User: The target is an X8 domain-containing protein from the 50 kb inversion clade, possibly just one domain of it.

Target sequence: MAKSTSSLVFLFIFPLLLSCNNLGRNVKFAYGLEAQKSWCVAKPSSSDSTLENNIQYACSILGDCKMIQPGGSCFDPNNLLNHASVVMNQYYAFSGGNGWNCYFAGSGLIAVSDPSYDNCKYA

Starting minibinder: DDEEYEEKIIAQIKEILAEYKKQHPNIAEGDREMAVIVRDKNGNRLTYLIEIKKGIYYVFLDENGKKKLVKSFPA

Structure prediction before any mutation:
């Protein structure tokens, strides 16, 4: 049985009832089970061409990447490593967060702490 | 002063890795890489690259694309 409105999951049933927007979030309830969240970022050693390819691929699958364009919450700092990391992670989360979703031809690196900053929130 | 703060950061990294290992108990059985992001004393993000090789964590600080080995310890 899920506890609290926020709560959570089930079995983990998502409470699609009223708190359904928790589908992409972990259950954090009394059952003592909580999936470890991880993120995908670009390796700092990645070449510019690799980072550009990763951005193009991830954005084509996601449909848009306005967050890394001027005026977007993740545009600054304006560099390829930052932009690629943001969209690679968006793709990773969109695809289910499995390790192979962070491969990117060997340029992806799993982060085990939250890389978000300022108004740029990693999915 | 800076040495004392670096030891606090390494302790944070060890705690993060220990928690991650609870969810991934076989993490040390293969070679792999991961990142740990922490905050310095001024609140700035620091990215540490963690390499696991033959059951040992190798902790590197990434500074402008160059990595510097900071610490290693058994996984």
């Amino acid at each position: 049985m899920a506890k609290s409105t926020s709560s959570l999951v089930f079995l983990f049933i998502f409470p699609l009832l009223l708190s359904c927007n928790n589908l992409g979030r972990n259950v954090k309830f009394a059952y003592g089970l909580e999936a470890q969240k991880s993120w995908c970022v670009a390796k700092p050693s990645s070449s510019d061409s690799t980072l550009e390819n990763n951005i193009q691929y991830a954005c084509s699958i996601l449909g848009d990447c306005k967050m890394i364009q001027p005026g977007g919450s993740c545009f600054d700092p304006n560099n390829l490593l930052n932009h690629a990391s943001v969209v690679m992670n968006q793709y990773y989360a969109f695809s289910g967060g499995n390790g192979w979703n962070c491969y990117f031809a060997g340029s992806g690196l799993i982060a085990v702490s939250d890389p978000s900053y300022d108004n740029c929130k990693y999915a | 002063d800076d040495e004392e703060y670096e030891e606090k950061i390494i302790a944070q990294i060890k705690e993060i890795l220990a928690e991650y290992k609870k969810q991934h108990p076989n993490i040390a059985e293969g070679d792999r890489e991961m990142a740990v992001i922490v905050r310095d004393k001024n609140g700035n993000r620091l990215t540490y690259l963690i390499e696991i090789k033959k059951g040992i964590y190798y902790v590197f600080l990434d500074e402008n694309g160059k990595k510097k080995l900071v610490k290693s310890f058994p996984a």

How does the binder sit?

Advisor: All structures and binding changes here are computed, not observed. The binder's first strand pairs with the target through backbone hydrogen bonds, from Ala35 to target Ile110 and Val112, and from Ile37 to target Ser113. Binder Glu33 forms a salt bridge with target Lys43, while binder Arg39 and Arg45 hydrogen-bond to the backbone of target Ser116 and Pro115, respectively. The binder's first helix lies against target Gln36 and Val112.

User: Does Q23A undermine what the starting design does well?

Advisor: No, it is predicted to keep pace, so the starting design stays. In the first helix, alanine touches target Gln36 just as glutamine does, suggesting that the amide adds little.

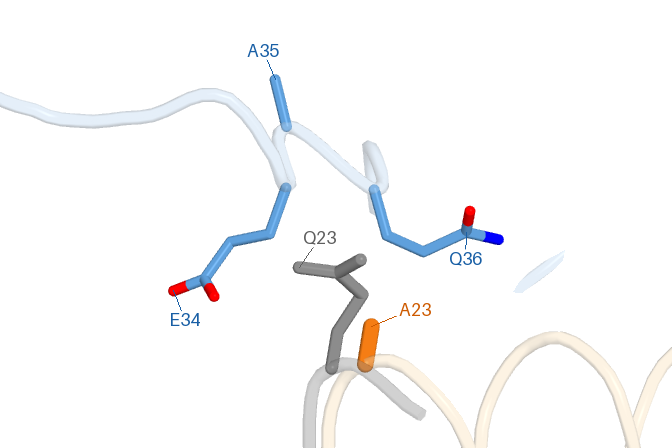
Q23A near target Glu34, Ala35 and Gln36, with the old side chain gray, the new one orange and target residues blue. These views use one predicted model apiece and draw its polar contacts as dashes; the text follows the consensus of the predictions, so the two can differ.

User: Is M34W a favourable change for binding?

Advisor: No, it is predicted to be unfavourable and is dropped. On the first strand, methionine rests against target Val112, whereas tryptophan meets Ile110 instead. Contacts shift elsewhere too, so the bulky ring may disturb the fit.

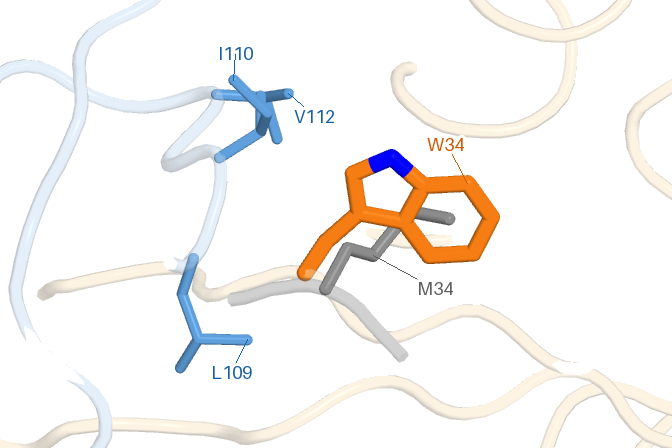
M34W near target Leu109, Ile110 and Val112, with the old binder laid onto the new pose.

User: Is Q12E something I'd regret ordering?

Advisor: No, predicted binding improves, making this the best design so far. Neither glutamine nor glutamate at this first-helix position keeps a steady hold on the target, so the contacts don't explain the gain.

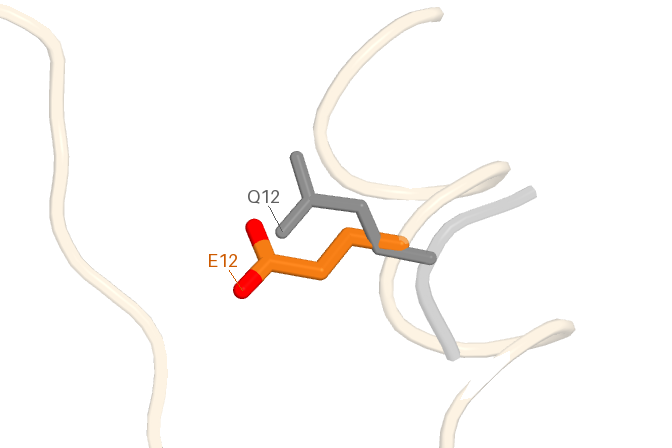
Q12E, with no target residue close enough to draw.

User: Does Q23R undermine the best design so far?

Advisor: No, it holds level in the predictions and isn't adopted. Arginine gives up target Gln36 and only grazes target Lys37, another sign that this helix position contributes little.

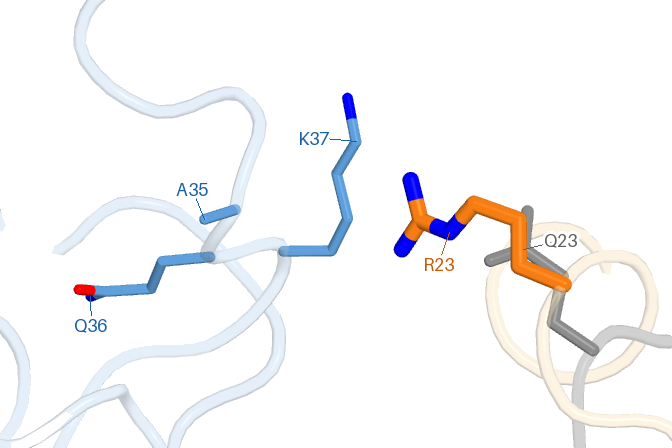
Q23R near target Ala35, Gln36 and Lys37.

User: Could you say whether Y20M + D62I is favourable?

Advisor: It is computed to be unfavourable and is set aside. In the first helix, Tyr20 lies against target Val112, while methionine only brushes Val112 and Gln36. On the third strand, isoleucine keeps Asp62's contact with target Pro44. Losing the broad aromatic surface may matter, but neither replacement is tested alone.

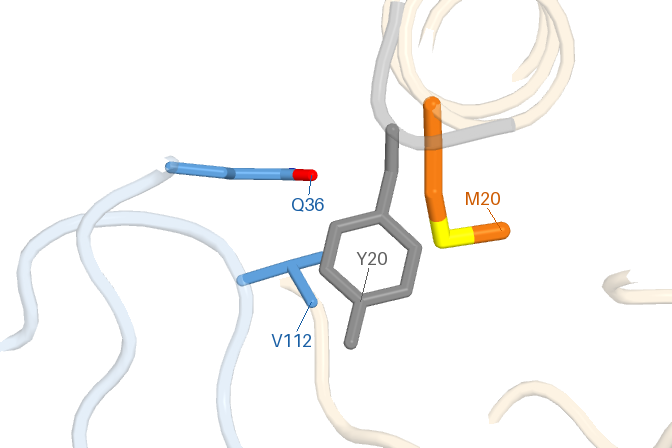
Y20M near target Gln36 and Val112.

User: Would I regret ordering A35I + R45V?

Advisor: Probably; predicted binding gets far worse, so neither is kept. Ile35 retains alanine's contacts and adds target Val41, but binder Met34 and Leu49 lose their contacts with target Val112 and Leu109. On the second strand, Val45 loses arginine's hydrogen bond to target Pro115 and its contact with Tyr117. Crowding at 35, lost reach at 45, or both could be responsible.

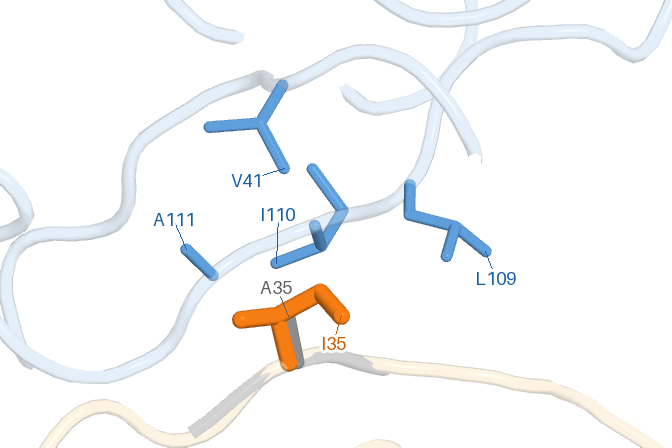
A35I near target Val41, Leu109, Ile110 and Ala111.

User: Does I37M undermine what already works?

Advisor: No, it builds on it in the predictions and becomes the best design so far. This first-strand residue keeps its hydrogen bond to target Ser113 and its contact with Pro115, and now also reaches Val41 and Asp114. A longer, flexible chain seems to fill this spot better than branched isoleucine. Binder Leu49 also shifts from target Leu109 to Pro44.

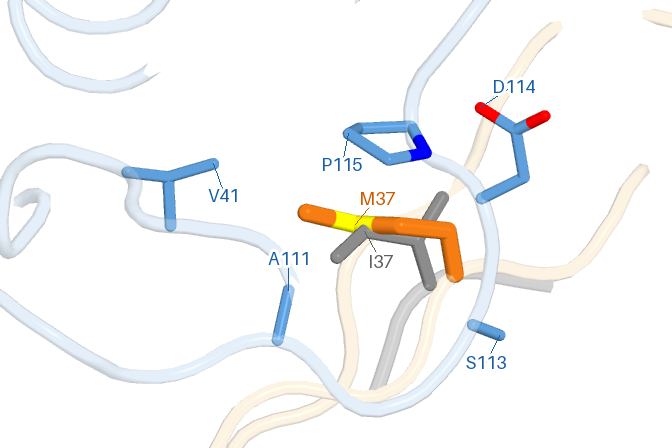
I37M near target Val41, Ala111, Ser113, Asp114 and Pro115.

User: Is I16R + Y20F a favourable change?

Advisor: No, the predicted effect is unfavourable, and the pair is dropped. In the first helix, Ile16 only skims target Val112 and Ser113, whereas arginine hydrogen-bonds to Val112's backbone and leans on Ser113. Phe20 keeps tyrosine's contact with target Val112, but binder Met37 loses target Asp114. The new bond may not repay the cost of partly burying a charge, though the missing tyrosine hydroxyl could also matter.

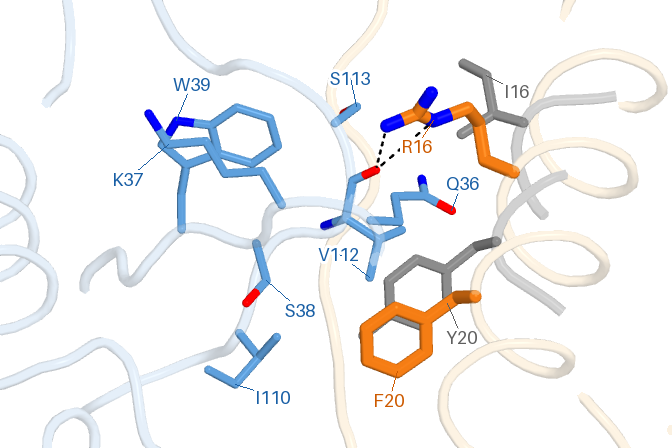
I16R + Y20F near target Gln36, Ile110, Val112 and Ser113.

User: Is H24N + M37I an order I'd regret?

Advisor: Probably; binding is expected to worsen, so His24 and Met37 stay. The binder's loop residue His24 hydrogen-bonds to target Gln36, while asparagine finds no steady partner. Ile37 loses target Val41 and Asp114. Either loss could contribute.

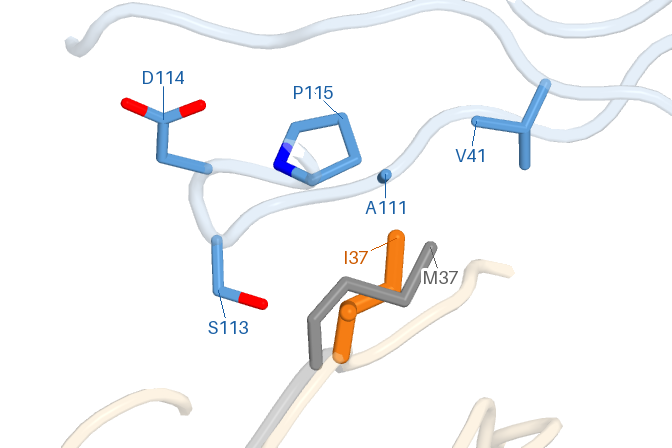
M37I near target Val41, Ala111, Ser113, Asp114 and Pro115.

User: Does I27L + M34L undermine the best design so far?

Advisor: No, it is predicted to improve on it and takes its place. Leu34 spans target Ile110 and Val112, where methionine meets only Val112, and binder Met37 trades target Asp114 for Ala111. Loop position 27 has no steady target contact either way. Better hydrophobic fit at 34 is a plausible reason, although the replacements aren't separated.

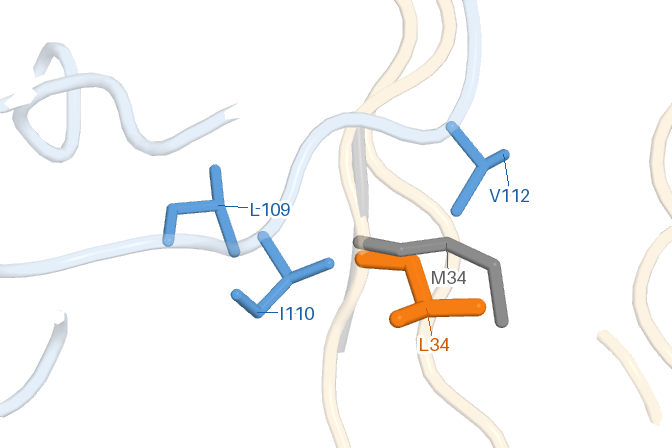
M34L near target Leu109, Ile110 and Val112.

User: Would E33Q + M37I be favourable?

Advisor: No, it is modelled as unfavourable and isn't kept. On the first strand, glutamine swaps Glu33's salt bridge with target Lys43 for a neutral hydrogen bond and lets go of target Leu109. Ile37 loses target Val41 and Ala111. Their separate effects are unclear from this variant.

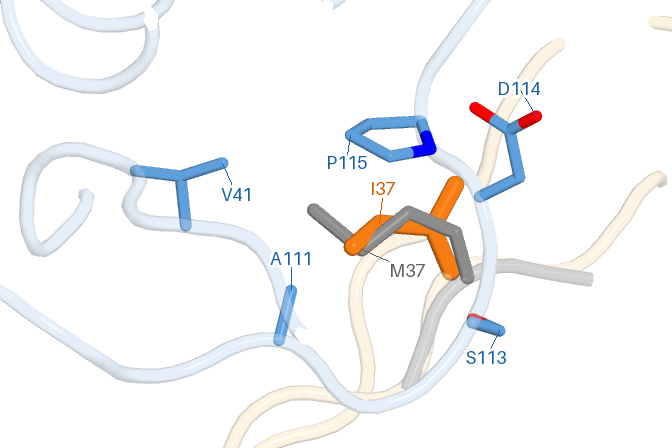
M37I beside target Val41, Ala111, Ser113, Asp114 and Pro115.

User: Would I regret E19R + M37I?

Advisor: Probably; predicted binding is far worse, and the pair is discarded. Ile37 again loses target Val41 and Ala111. In the first helix, glutamate and arginine at 19 both merely graze target Gln36, so contacts don't show what the charge reversal does.

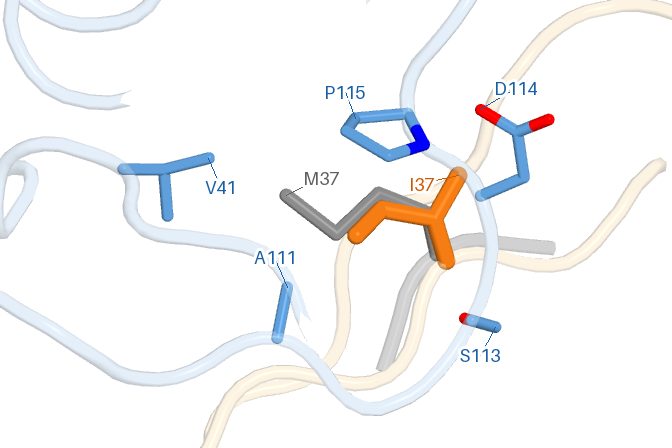
M37I with target Val41, Ala111, Ser113, Asp114 and Pro115.

User: Does L49W undermine the current interface?

Advisor: Yes, severely in the predictions, so Leu49 stays. On the second strand, tryptophan keeps leucine's contact with target Pro44 and adds Lys43, but binder Met37 loses target Ala111. The large ring may prevent the neighbouring strand from settling closely.

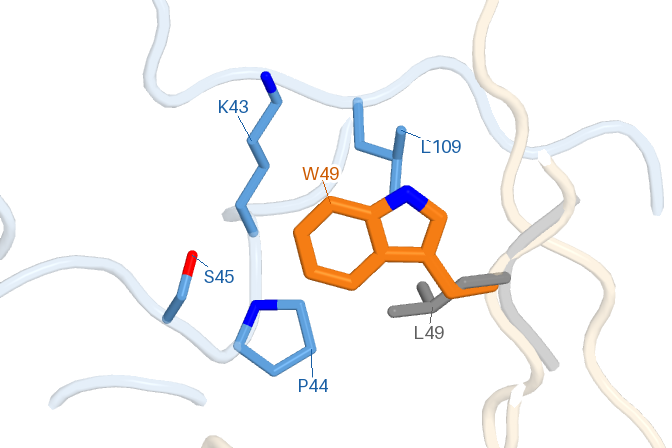
L49W near target Lys43, Pro44, Ser45 and Leu109.

User: Is R39K favourable for binding?

Advisor: It is predicted to be neutral and isn't carried forward. On the first strand, arginine hydrogen-bonds to the backbone of target Ser116, which lysine only brushes. That bond appears dispensable, at least while the positive charge remains.

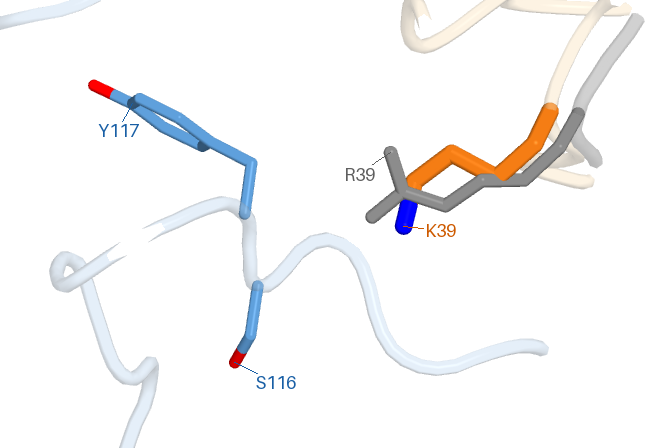
R39K near target Ser116 and Tyr117.

User: Is E33F something I'd regret ordering?

Advisor: Probably; computed binding gets worse, so Glu33 stays. Phenylalanine loses the salt bridge with target Lys43 and makes only glancing contact with Leu109 and Ile110. A negative charge seems more useful here than a hydrophobic ring.

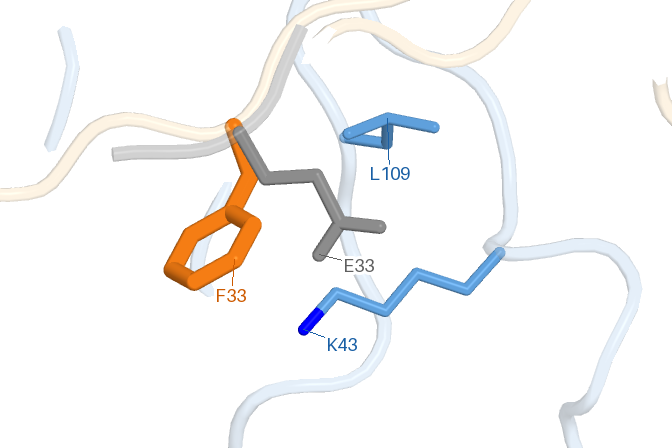
E33F near target Lys43 and Leu109.

User: Does M37I alone undermine the best design so far?

Advisor: Yes, predicted binding weakens, and Met37 stays. Isoleucine holds target Ser113 and Pro115 but loses Val41 and Ala111, supporting the value of methionine's reach. This replacement could therefore account for the declines with H24N and E33Q. The steeper fall with E19R suggests that arginine at 19 adds a cost of its own.

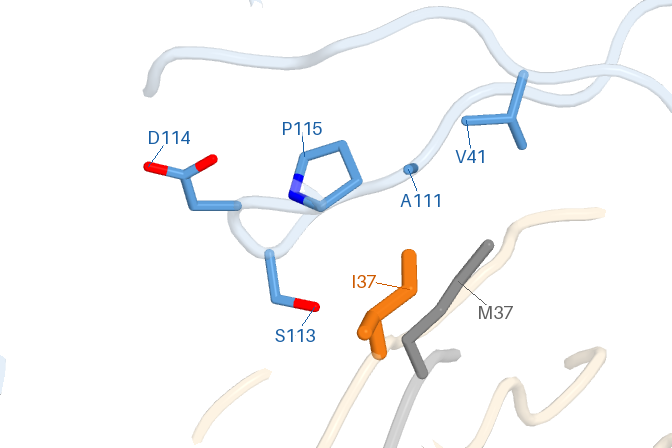
M37I near target Val41, Ala111, Ser113, Asp114 and Pro115.

User: Could you say whether Q23K is favourable?

Advisor: It is neither favourable nor harmful in the predictions, so Gln23 stays. Lysine rests against target Gln36 as glutamine does, and this helix position again seems indifferent to size and charge.

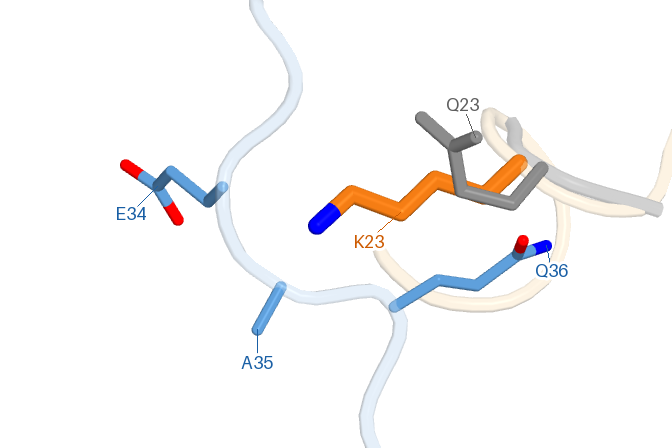
Q23K near target Glu34, Ala35 and Gln36.

User: Would I regret ordering L34F + A35G?

Advisor: Probably; predicted binding is far worse, so neither is adopted. Phe34 keeps target Val112 but loses Ile110. Gly35 preserves the backbone hydrogen bonds but lacks the methyl group that meets target Leu109 and Ala111, and binder Met37 loses target Ala111 too. Glycine may also loosen the strand, though the blame can't be assigned to either replacement alone.

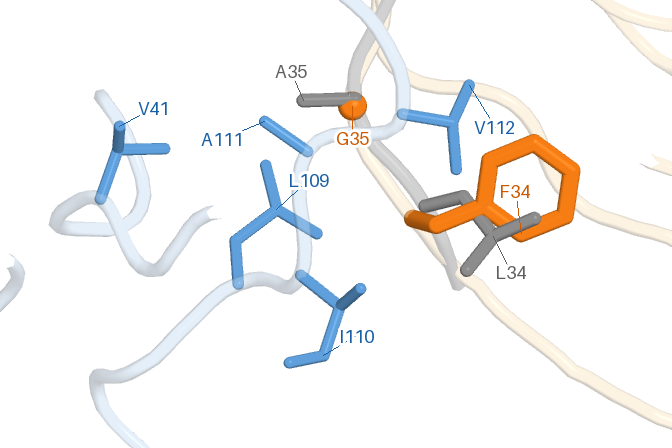
L34F + A35G near target Val41, Leu109, Ile110, Ala111 and Val112.

User: Which design comes out best overall?

Advisor: The one carrying Q12E + I27L + M34L + I37M, which is predicted to bind far better than the start, with a confidently modelled interface.

Final sequence: DDEEYEEKIIAEIKEILAEYKKQHPNLAEGDRELAVMVRDKNGNRLTYLIEIKKGIYYVFLDENGKKKLVKSFPA

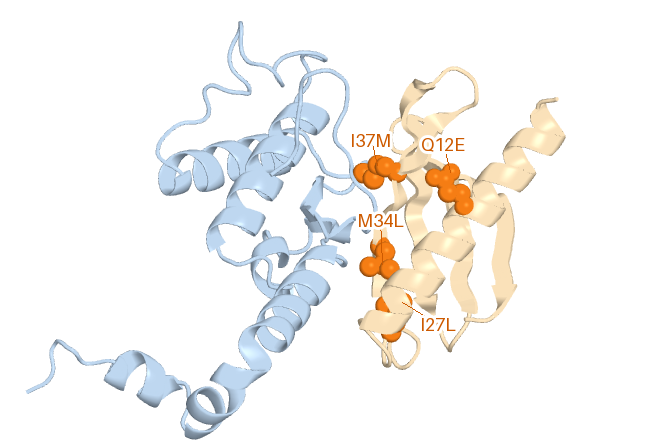
The final complex, with the target pale blue, the binder pale orange and side chains that differ from the start as orange spheres.

User: What does this target want from a binder?

Advisor: The predictions favor a strand paired with target Ile110, Val112 and Ser113, carrying closely fitting hydrophobic side chains. On the binder, that means flexible Met37 reaching target Val41, Ala111 and Pro115, and probably Leu34 across target Ile110 and Val112, with small Ala35 against Leu109 and Ala111. Around this core, they favor acidic Glu33 opposite target Lys43 and moderately sized Leu49 against target Pro44.

Binder Tyr20 at target Val112 and Arg45 at target Pro115 and Tyr117 look worth keeping, though both are only changed in pairs. Binder Glu12 helps without an evident contact, position 23 tolerates every replacement tried, and 39 accepts lysine. The predictions argue against bulky aromatics at binder positions 33, 34 and 49, isoleucine at 37, and probably arginine at 19.